# Nanobody variants against a bacterial DUF2185 domain-containing protein

Target, DUF2185 domain-containing protein: MQPIDENPNKAVLTTRYVIKNNSPVVCVIYDEDGDWQFLGIEEIDESDAVVLSMKEMIKHDGTLCNIPELECGQSAVRENIHSPWRIE

Starting nanobody, numbered sequentially along the chain: EVQLLESGGGLVQPGGSLRLSCAASGFTVSEKSTSWVRQAPGKGPEWVSGISGRKGKIYYARSVKGRFTISRDNSKNTLYLQMNSLRAEDTAVYYCARTLILEYRGQLIVVPLYRGQGTLVTVSS

This is the structural model for those sequences.
């Protein structure tokens, strides 16, 4: 599954640092339940979490379209916004 | 459309027990993470317990571990919370929630995506 192939209205998780401070997304989790998390470098707690649609997440960071195909339980990571994604 | 309907709240004496139920629709409880969250009068929300979706991994807040038991009936798409040895500080509105449960860098982060209207539990003499 790639973010661009997901239901565009699906609720996904990111952080206030990614959305409000334009922190680059460096970790993308496609979890065991088929839910998506888009995380920056920052450590977070529950108060830092932001929920938005997949469509809005991709609109915020178009480089997410370059994420390789993920299976449930996989993650993609990169060093920075200019680095290639790596599946873990 | 996601809906969560809690029931089973009421008035109970300290040391007593209650069983809460949550009928879910719009998603499958065996495939998505769910939690119980409570809010005491004048306080912020407190996560109580959760079950991950497909793996069914069970989590408890330290304040309730050993006293509360979370469970689900996948055939009824229903989540339960068995509350034993109740204390006055357990008094709260209890919400059933469809949540994301994230284990990240040694910590548990629980984010509610949808929750019901809640059921009131009052523990009082």
């Amino acid at each position: 599954m790639q973010p661009i192939d997901e239901n565009p209205n699906k609720a996904v998780l990111t952080t206030r640092y990614v959305i409000k401070n334009n922190s680059p997304v460096v970790c993308v989790i496609y979890d065991e339940d088929g839910d998506w998390q888009f995380l920056g470098i920052e450590e977070i707690d529950e108060s830092d979490a932001v929920v938005l649609s997949m469509k809005e997440m991709i609109k915020h960071d178009g480089t997410l379209c370059n994420i390789p195909e993920l299976e449930c339980g996989q993650s993609a990571v990169r060093e920075n916004i200019h680095s290639p994604w790596r599946i873990e | 459309e996601v809906q969560l309907l809690e029931s089973g709240g009421g008035l109970v004496q300290p040391g007593g027990s209650l069983r809460l139920s949550c009928a879910a629709s719009g998603f499958t409880v065996s495939e998505k993470s769910t939690s119980w969250v409570r809010q005491a009068p004048g306080k912020g929300p407190e996560w109580v317990s959760g079950i991950s979706g497909r793996k069914g991994k069970i989590y408890y807040a330290r304040s309730v571990k050993g006293r509360f038991t979370i469970s689900r009936d996948n055939s009824k798409n229903t989540l339960y919370l068995q509350m034993n040895s109740l204390r006055a500080e357990d008094t709260a509105v209890y919400y059933c929630a469809r949540t994301l449960i994230l284990e990240y860098r040694g910590q548990l982060i629980v984010v509610p995506l949808y929750r019901g209207q809640g059921t009131l539990v009052t523990v009082s003499s």

Nothing here is measured in a lab: the structures and the effect of every substitution are computed predictions.

## K32->H, K55->R and Q107->K

When introduced together, K32->H, K55->R and Q107->K have no appreciable effect on predicted binding. In CDR1, H32 gives up the lysine's salt bridge to target D35 and hydrogen bond to the target D33 backbone, but also escapes the like charge of target K10. In CDR2, R55 keeps the salt bridge to target E32 and adds a backbone hydrogen bond to target D33. In CDR3, K107 loses the glutamine's bond to the target I44 backbone.

Elsewhere, binder S33 and R98 lose polar contacts while binder L102 and V111 gain packing, so gains and losses may cancel. The starting design remains the current lead.

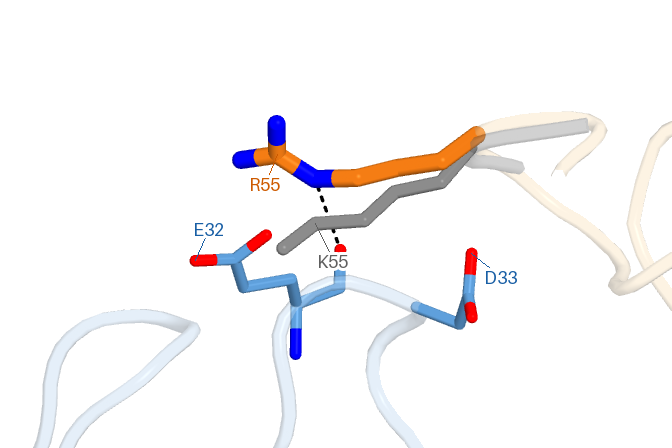
K55->R near target E32 and D33, with the old binder laid onto the new pose, the old side chain gray, the new one orange and target residues blue. These views use one predicted model apiece and draw its polar contacts as dashes; some don't hold up in repeat predictions, and the text doesn't count them.

## L102->F

Predicted binding after L102->F remains comparable. This CDR3 leucine only grazes target L13, I29, Q37 and L39, whereas phenylalanine rests against L13 and Q37. The closer contact brings no evident benefit, and leucine stays.

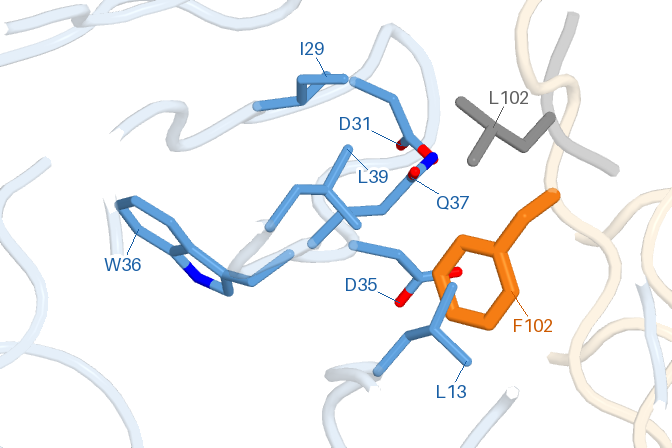
L102->F among target L13, I29, Q37 and L39.

## L100->K

Predicted affinity for the L100->K variant goes down. L100, in CDR3, lies against target L13 and D35; with lysine, the binder cannot be placed reliably. Although D35 is acidic, a charge may be costly to bury beside hydrophobic L13. The current lead is unchanged.

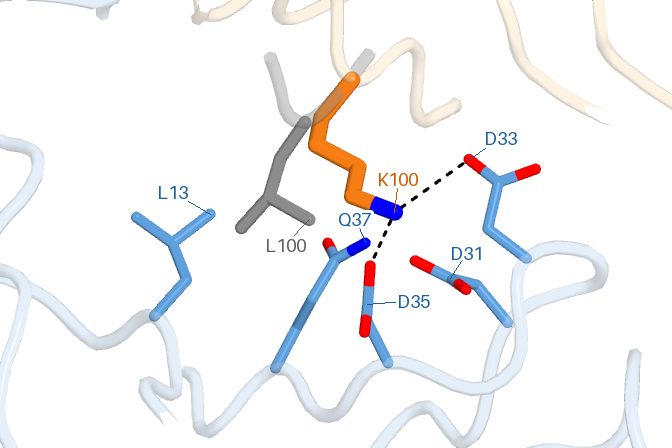
L100->K near target L13, D35 and Q37.

## L102->I, I109->L and L113->D

The variant combining L102->I, I109->L and L113->D is modelled as a severely compromised binder. In the current lead's CDR3, L102 makes glancing contacts, I109 sits against target I44 and E46, and L113 against target V51. The variant has no dependable pose. Aspartate plausibly suits neither V51 nor this acidic target, but its effect cannot be separated from the other two. None is kept.

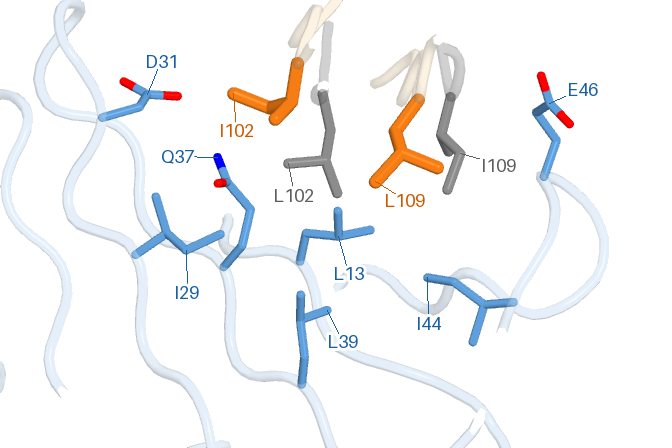
I109->L and L102->I near target L13, Q37, I44 and E46, with the variant laid onto the earlier design's pose.

## S33->N

With the current lead as the baseline, S33->N lowers predicted affinity. The CDR1 serine hydrogen-bonds to target D33. Asparagine can also donate hydrogen bonds, yet the binding geometry becomes uncertain, which suggests limited room for a larger side chain. The variant is dropped.

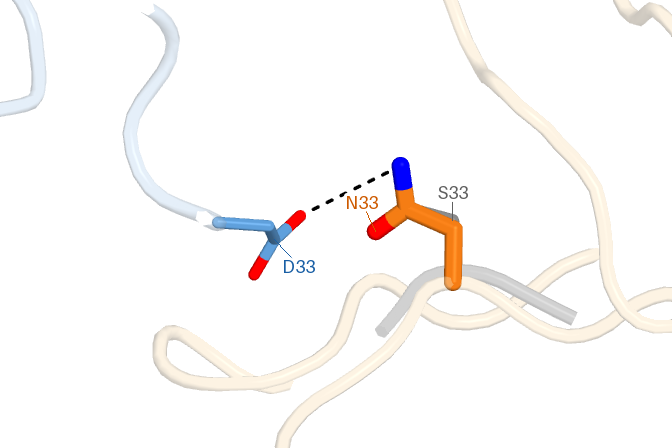
Binder S33->N beside target D33.

## L100->R

When introduced into this binder, L100->R greatly impairs predicted binding. Leucine's contacts with target L13 and D35 give way to a complex too uncertain to interpret. Together with the lysine result, this suggests that long, positively charged side chains fit poorly here. Arginine is not adopted.

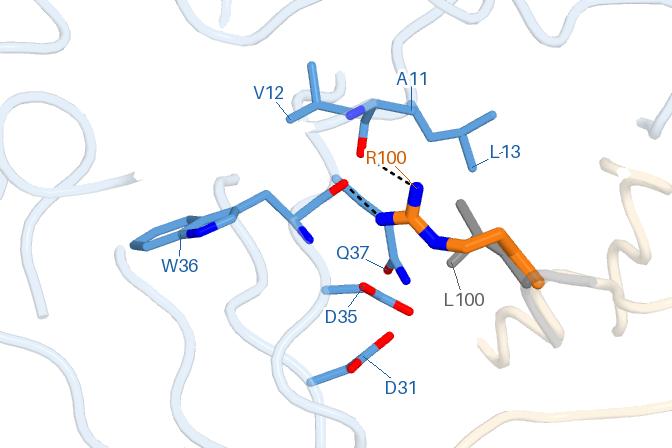
L100->R near target L13, D35, W36 and Q37.

## L100->Q

Predicted binding after L100->Q improves. Glutamine gives up leucine's packing against target L13, keeps contact with target D35, and now lies along target Q37. It also hydrogen-bonds to Q37 and to the backbone of target W36. A neutral amide can both donate and accept hydrogen bonds, and probably satisfies this strand's polar groups without burying a charge. This variant becomes the current lead.

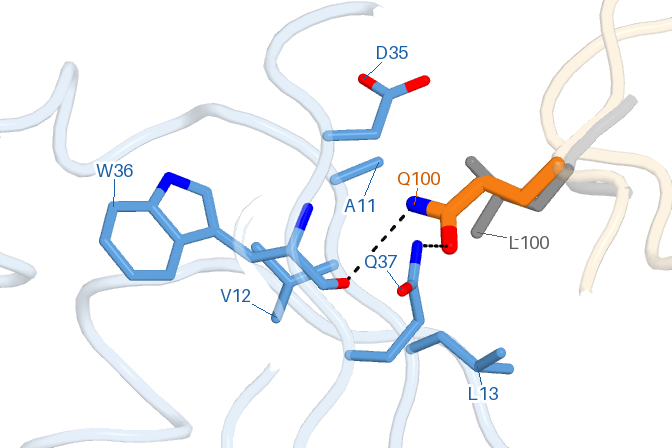
L100->Q alongside target L13, D35, W36 and Q37.

## Q107->L

Predicted affinity for the Q107->L variant goes down. Binder Q107 hydrogen-bonds to the backbone of I44 in a target loop. Leucine's side chain cannot form that bond and only brushes I44, so it apparently offers too little packing in exchange. The current lead stands.

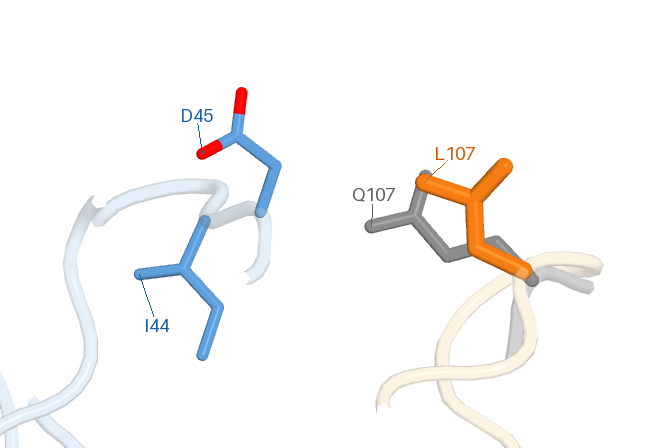
Q107->L beside target I44 and D45.

## Q100->H, L102->V and V110->H

The variant carrying Q100->H, L102->V and V110->H is predicted to be a weaker binder. H100 rests against target L13 and D35 but lacks glutamine's hydrogen bonds to target W36 and Q37. V102, like leucine, makes only light contact, and H110 loses valine's backbone hydrogen bond to target E46.

Other contacts shift too: binder Y104 trades target I44 for C27, and binder I101 gains a backbone bond to target Q37. Losing the Q100 bonds may contribute, though no substitution is isolated. All three are set aside.

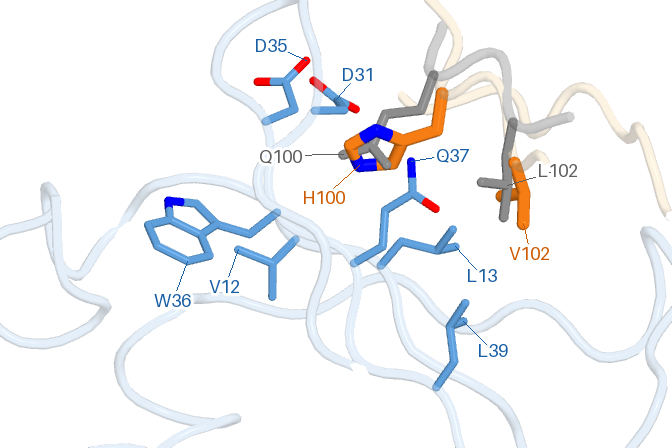
Q100->H and L102->V near target L13, D35, W36, Q37 and L39.

## S52->I

Relative to the current lead, S52->I sharply lowers predicted affinity. The CDR2 serine makes only marginal contact with target D33, yet the isoleucine variant has no reliable placement. A bulky, nonpolar side chain may disturb neighbouring binder G53 and R54, whose backbones bond to D33. It is not retained.

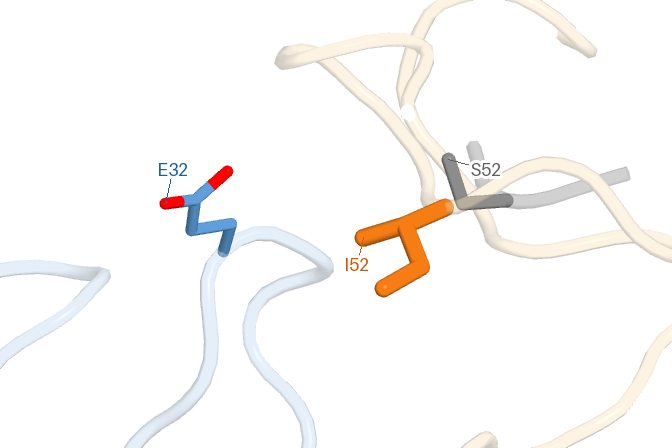
S52->I near target E32.

## S33->A

When introduced into this binder, S33->A improves predicted binding. Alanine loses serine's hydrogen bond and merely skims target D33, while binder R105 loses its packing against target E43. These contacts do not explain the gain, although a preference for a small residue would also fit the asparagine result. The current lead now carries A33 and Q100.

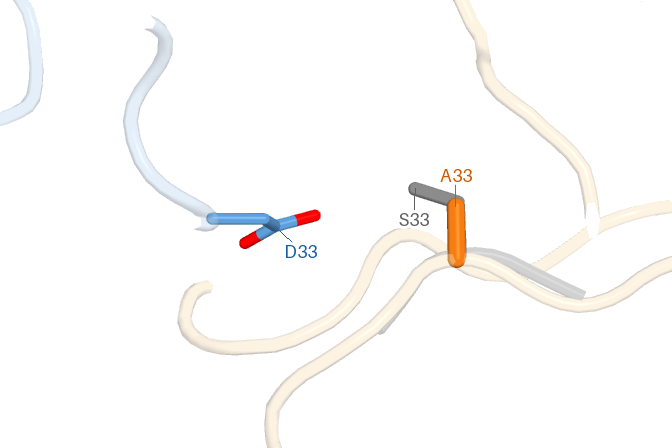
Binder S33->A beside target D33.

## G53->Y, R98->H and V110->H

Predicted binding after G53->Y, R98->H and V110->H deteriorates greatly. Each original residue makes a polar contact: the G53 backbone with target D33, the R98 side chain with target D35, and the V110 backbone with target E46. The variant's pose is unresolved. Tyrosine could crowd CDR2, and a mostly neutral histidine would poorly replace arginine's salt bridge, but the cause cannot be assigned. The set is discarded.

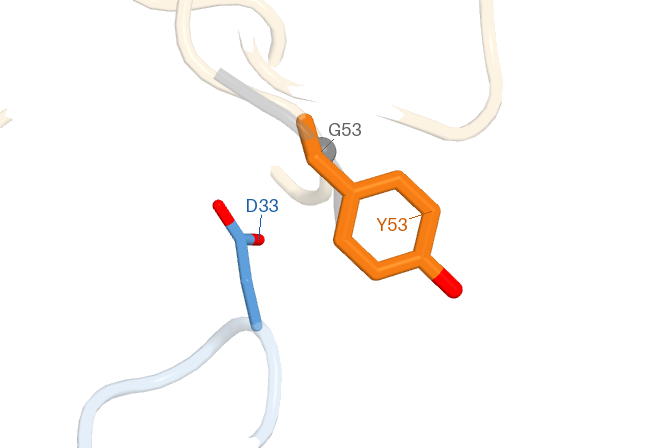
G53->Y beside target D33.

## L108->W

Predicted affinity for the L108->W variant falls steeply. L108 in CDR3 has only a faint contact with target E46, and the variant yields no trustworthy complex. So little contact does not explain so large a loss; the bulky indole may alter the loop's shape. Leucine stays.

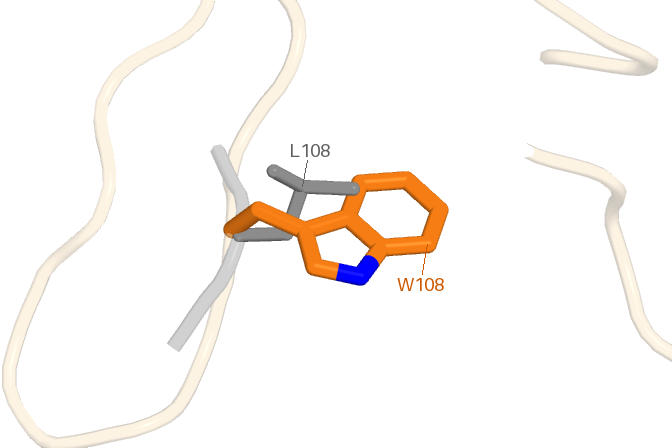
L108->W, with no target residue close enough to be drawn.

## Y104->F, I109->F and V111->F

The variant with Y104->F, I109->F and V111->F is modelled as a much poorer binder. In the current lead, Y104 meets target L39, I109 meets target I44 and E46, and V111 meets target L13 and A49. The variant cannot be positioned with confidence. Rings may overfill the spaces at 109 and 111, though the missing Y104 hydroxyl could also matter. None is carried forward.

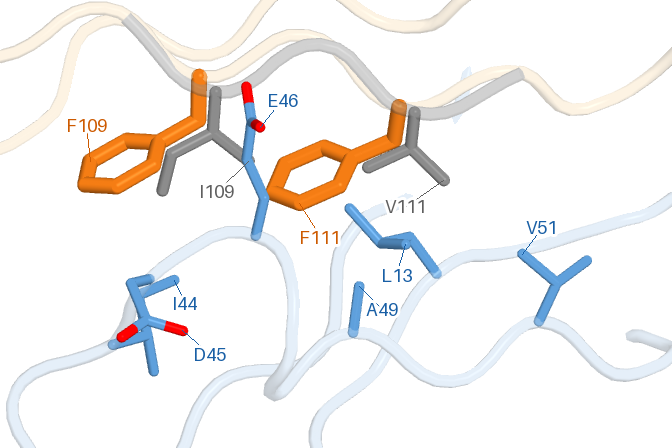
V111->F and I109->F among target L13, I44, E46, A49 and V51.

## L102->I

Against the current lead, L102->I on its own lowers predicted affinity. Isoleucine keeps leucine's contact with target Q37 and adds target L13, while binder Y104 and R105 gain contacts with target G40 and I41. However, binder Q100 loses packing against target D35, V110 its bond to target E46, and L113 its contact with target V51. Branching nearer the backbone may shift CDR3 at a net cost. Leucine is retained.

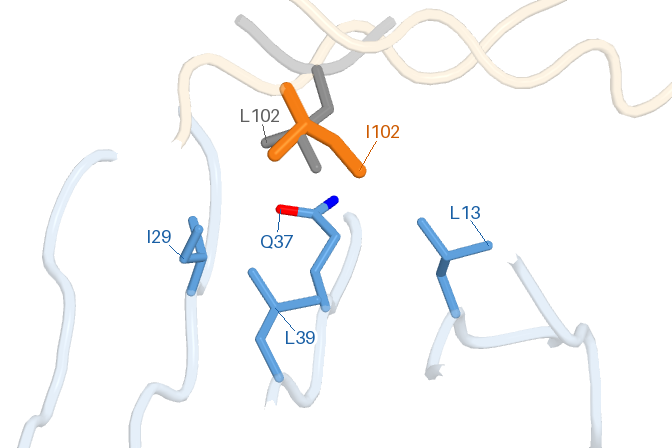
L102->I among target L13, I29, Q37 and L39.

## K32->Y

When introduced into this binder, K32->Y severely impairs predicted binding. Lysine's hydrogen bond to the target D33 backbone and salt bridge to target D35 dwindle to slight contacts, and binder R98 also loses its bridge to D35. The earlier H32 combination loses these same bonds without an overall penalty, so tyrosine's bulk may matter, or the accompanying substitutions there may compensate. K32 stays.

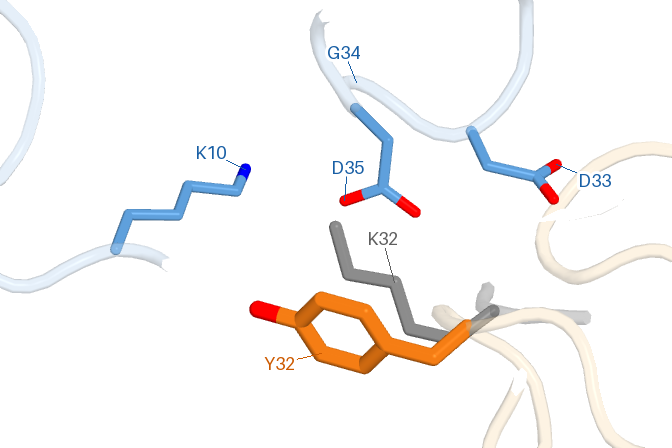
K32->Y near target K10, D33, G34 and D35.

## S52->T, R54->Y and Q107->K

Predicted binding after S52->T, R54->Y and Q107->K improves. T52, like serine, only grazes target D33; it is smaller and more polar than isoleucine, which may be why it is tolerated. Y54 preserves arginine's backbone hydrogen bond to D33 and adds packing against it.

Q107 has only light contact with target I44 and D45 in the current lead, whereas K107 hydrogen-bonds to the I44 backbone and brings positive charge to an acidic stretch. Binder Y104 also gains contact with target I29. The benefit cannot be credited to any one substitution, and all three are kept.

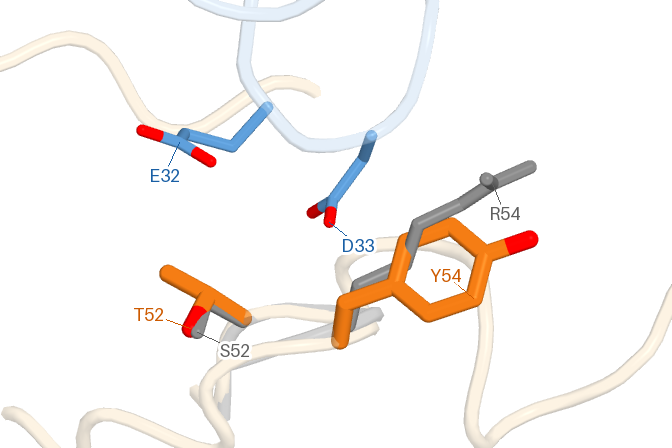
R54->Y and S52->T near target E32 and D33.

## The design with S33->A, S52->T, R54->Y, L100->Q and Q107->K

This last variant is the best overall, with a confidently modelled interface and predicted binding far better than that of the start.

Final sequence: EVQLLESGGGLVQPGGSLRLSCAASGFTVSEKATSWVRQAPGKGPEWVSGITGYKGKIYYARSVKGRFTISRDNSKNTLYLQMNSLRAEDTAVYYCARTQILEYRGKLIVVPLYRGQGTLVTVSS

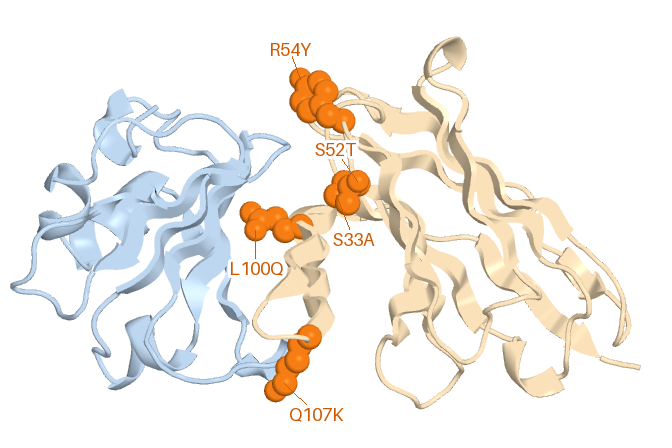
The whole final complex, with the target pale blue, the binder pale orange and side chains that differ from the start as orange spheres.

## What this target wants from a binder

Around the target's acidic E32, D33 and D35, the predictions favor keeping basic binder residues K32, K55 and R98, along with the backbone hydrogen bonds from positions 53 and 54. In the final design, K55 forms a salt bridge with target E32 and R98 with target D35. Small side chains suit binder positions 33 and 52, with alanine preferred at 33.

Along the target strand holding W36 and Q37, they favor a neutral amide at binder position 100, with leucine or phenylalanine at 102. Binder position 107 appears to want a donor for the target I44 backbone. Binder Y104 and the aliphatic I109, V111 and L113 cover the largely hydrophobic surface of target A11, L13, I29, L39, I44, A49 and V51.

The predictions disfavor positive charge at binder position 100, tyrosine at 32, asparagine at 33, isoleucine at 52 or 102, leucine at 107 and tryptophan at 108. Aromatic rings at 53, 109 and 111, histidine at 98, 100 and 110, and aspartate at 113 also warrant caution, though that evidence comes only from combined substitutions.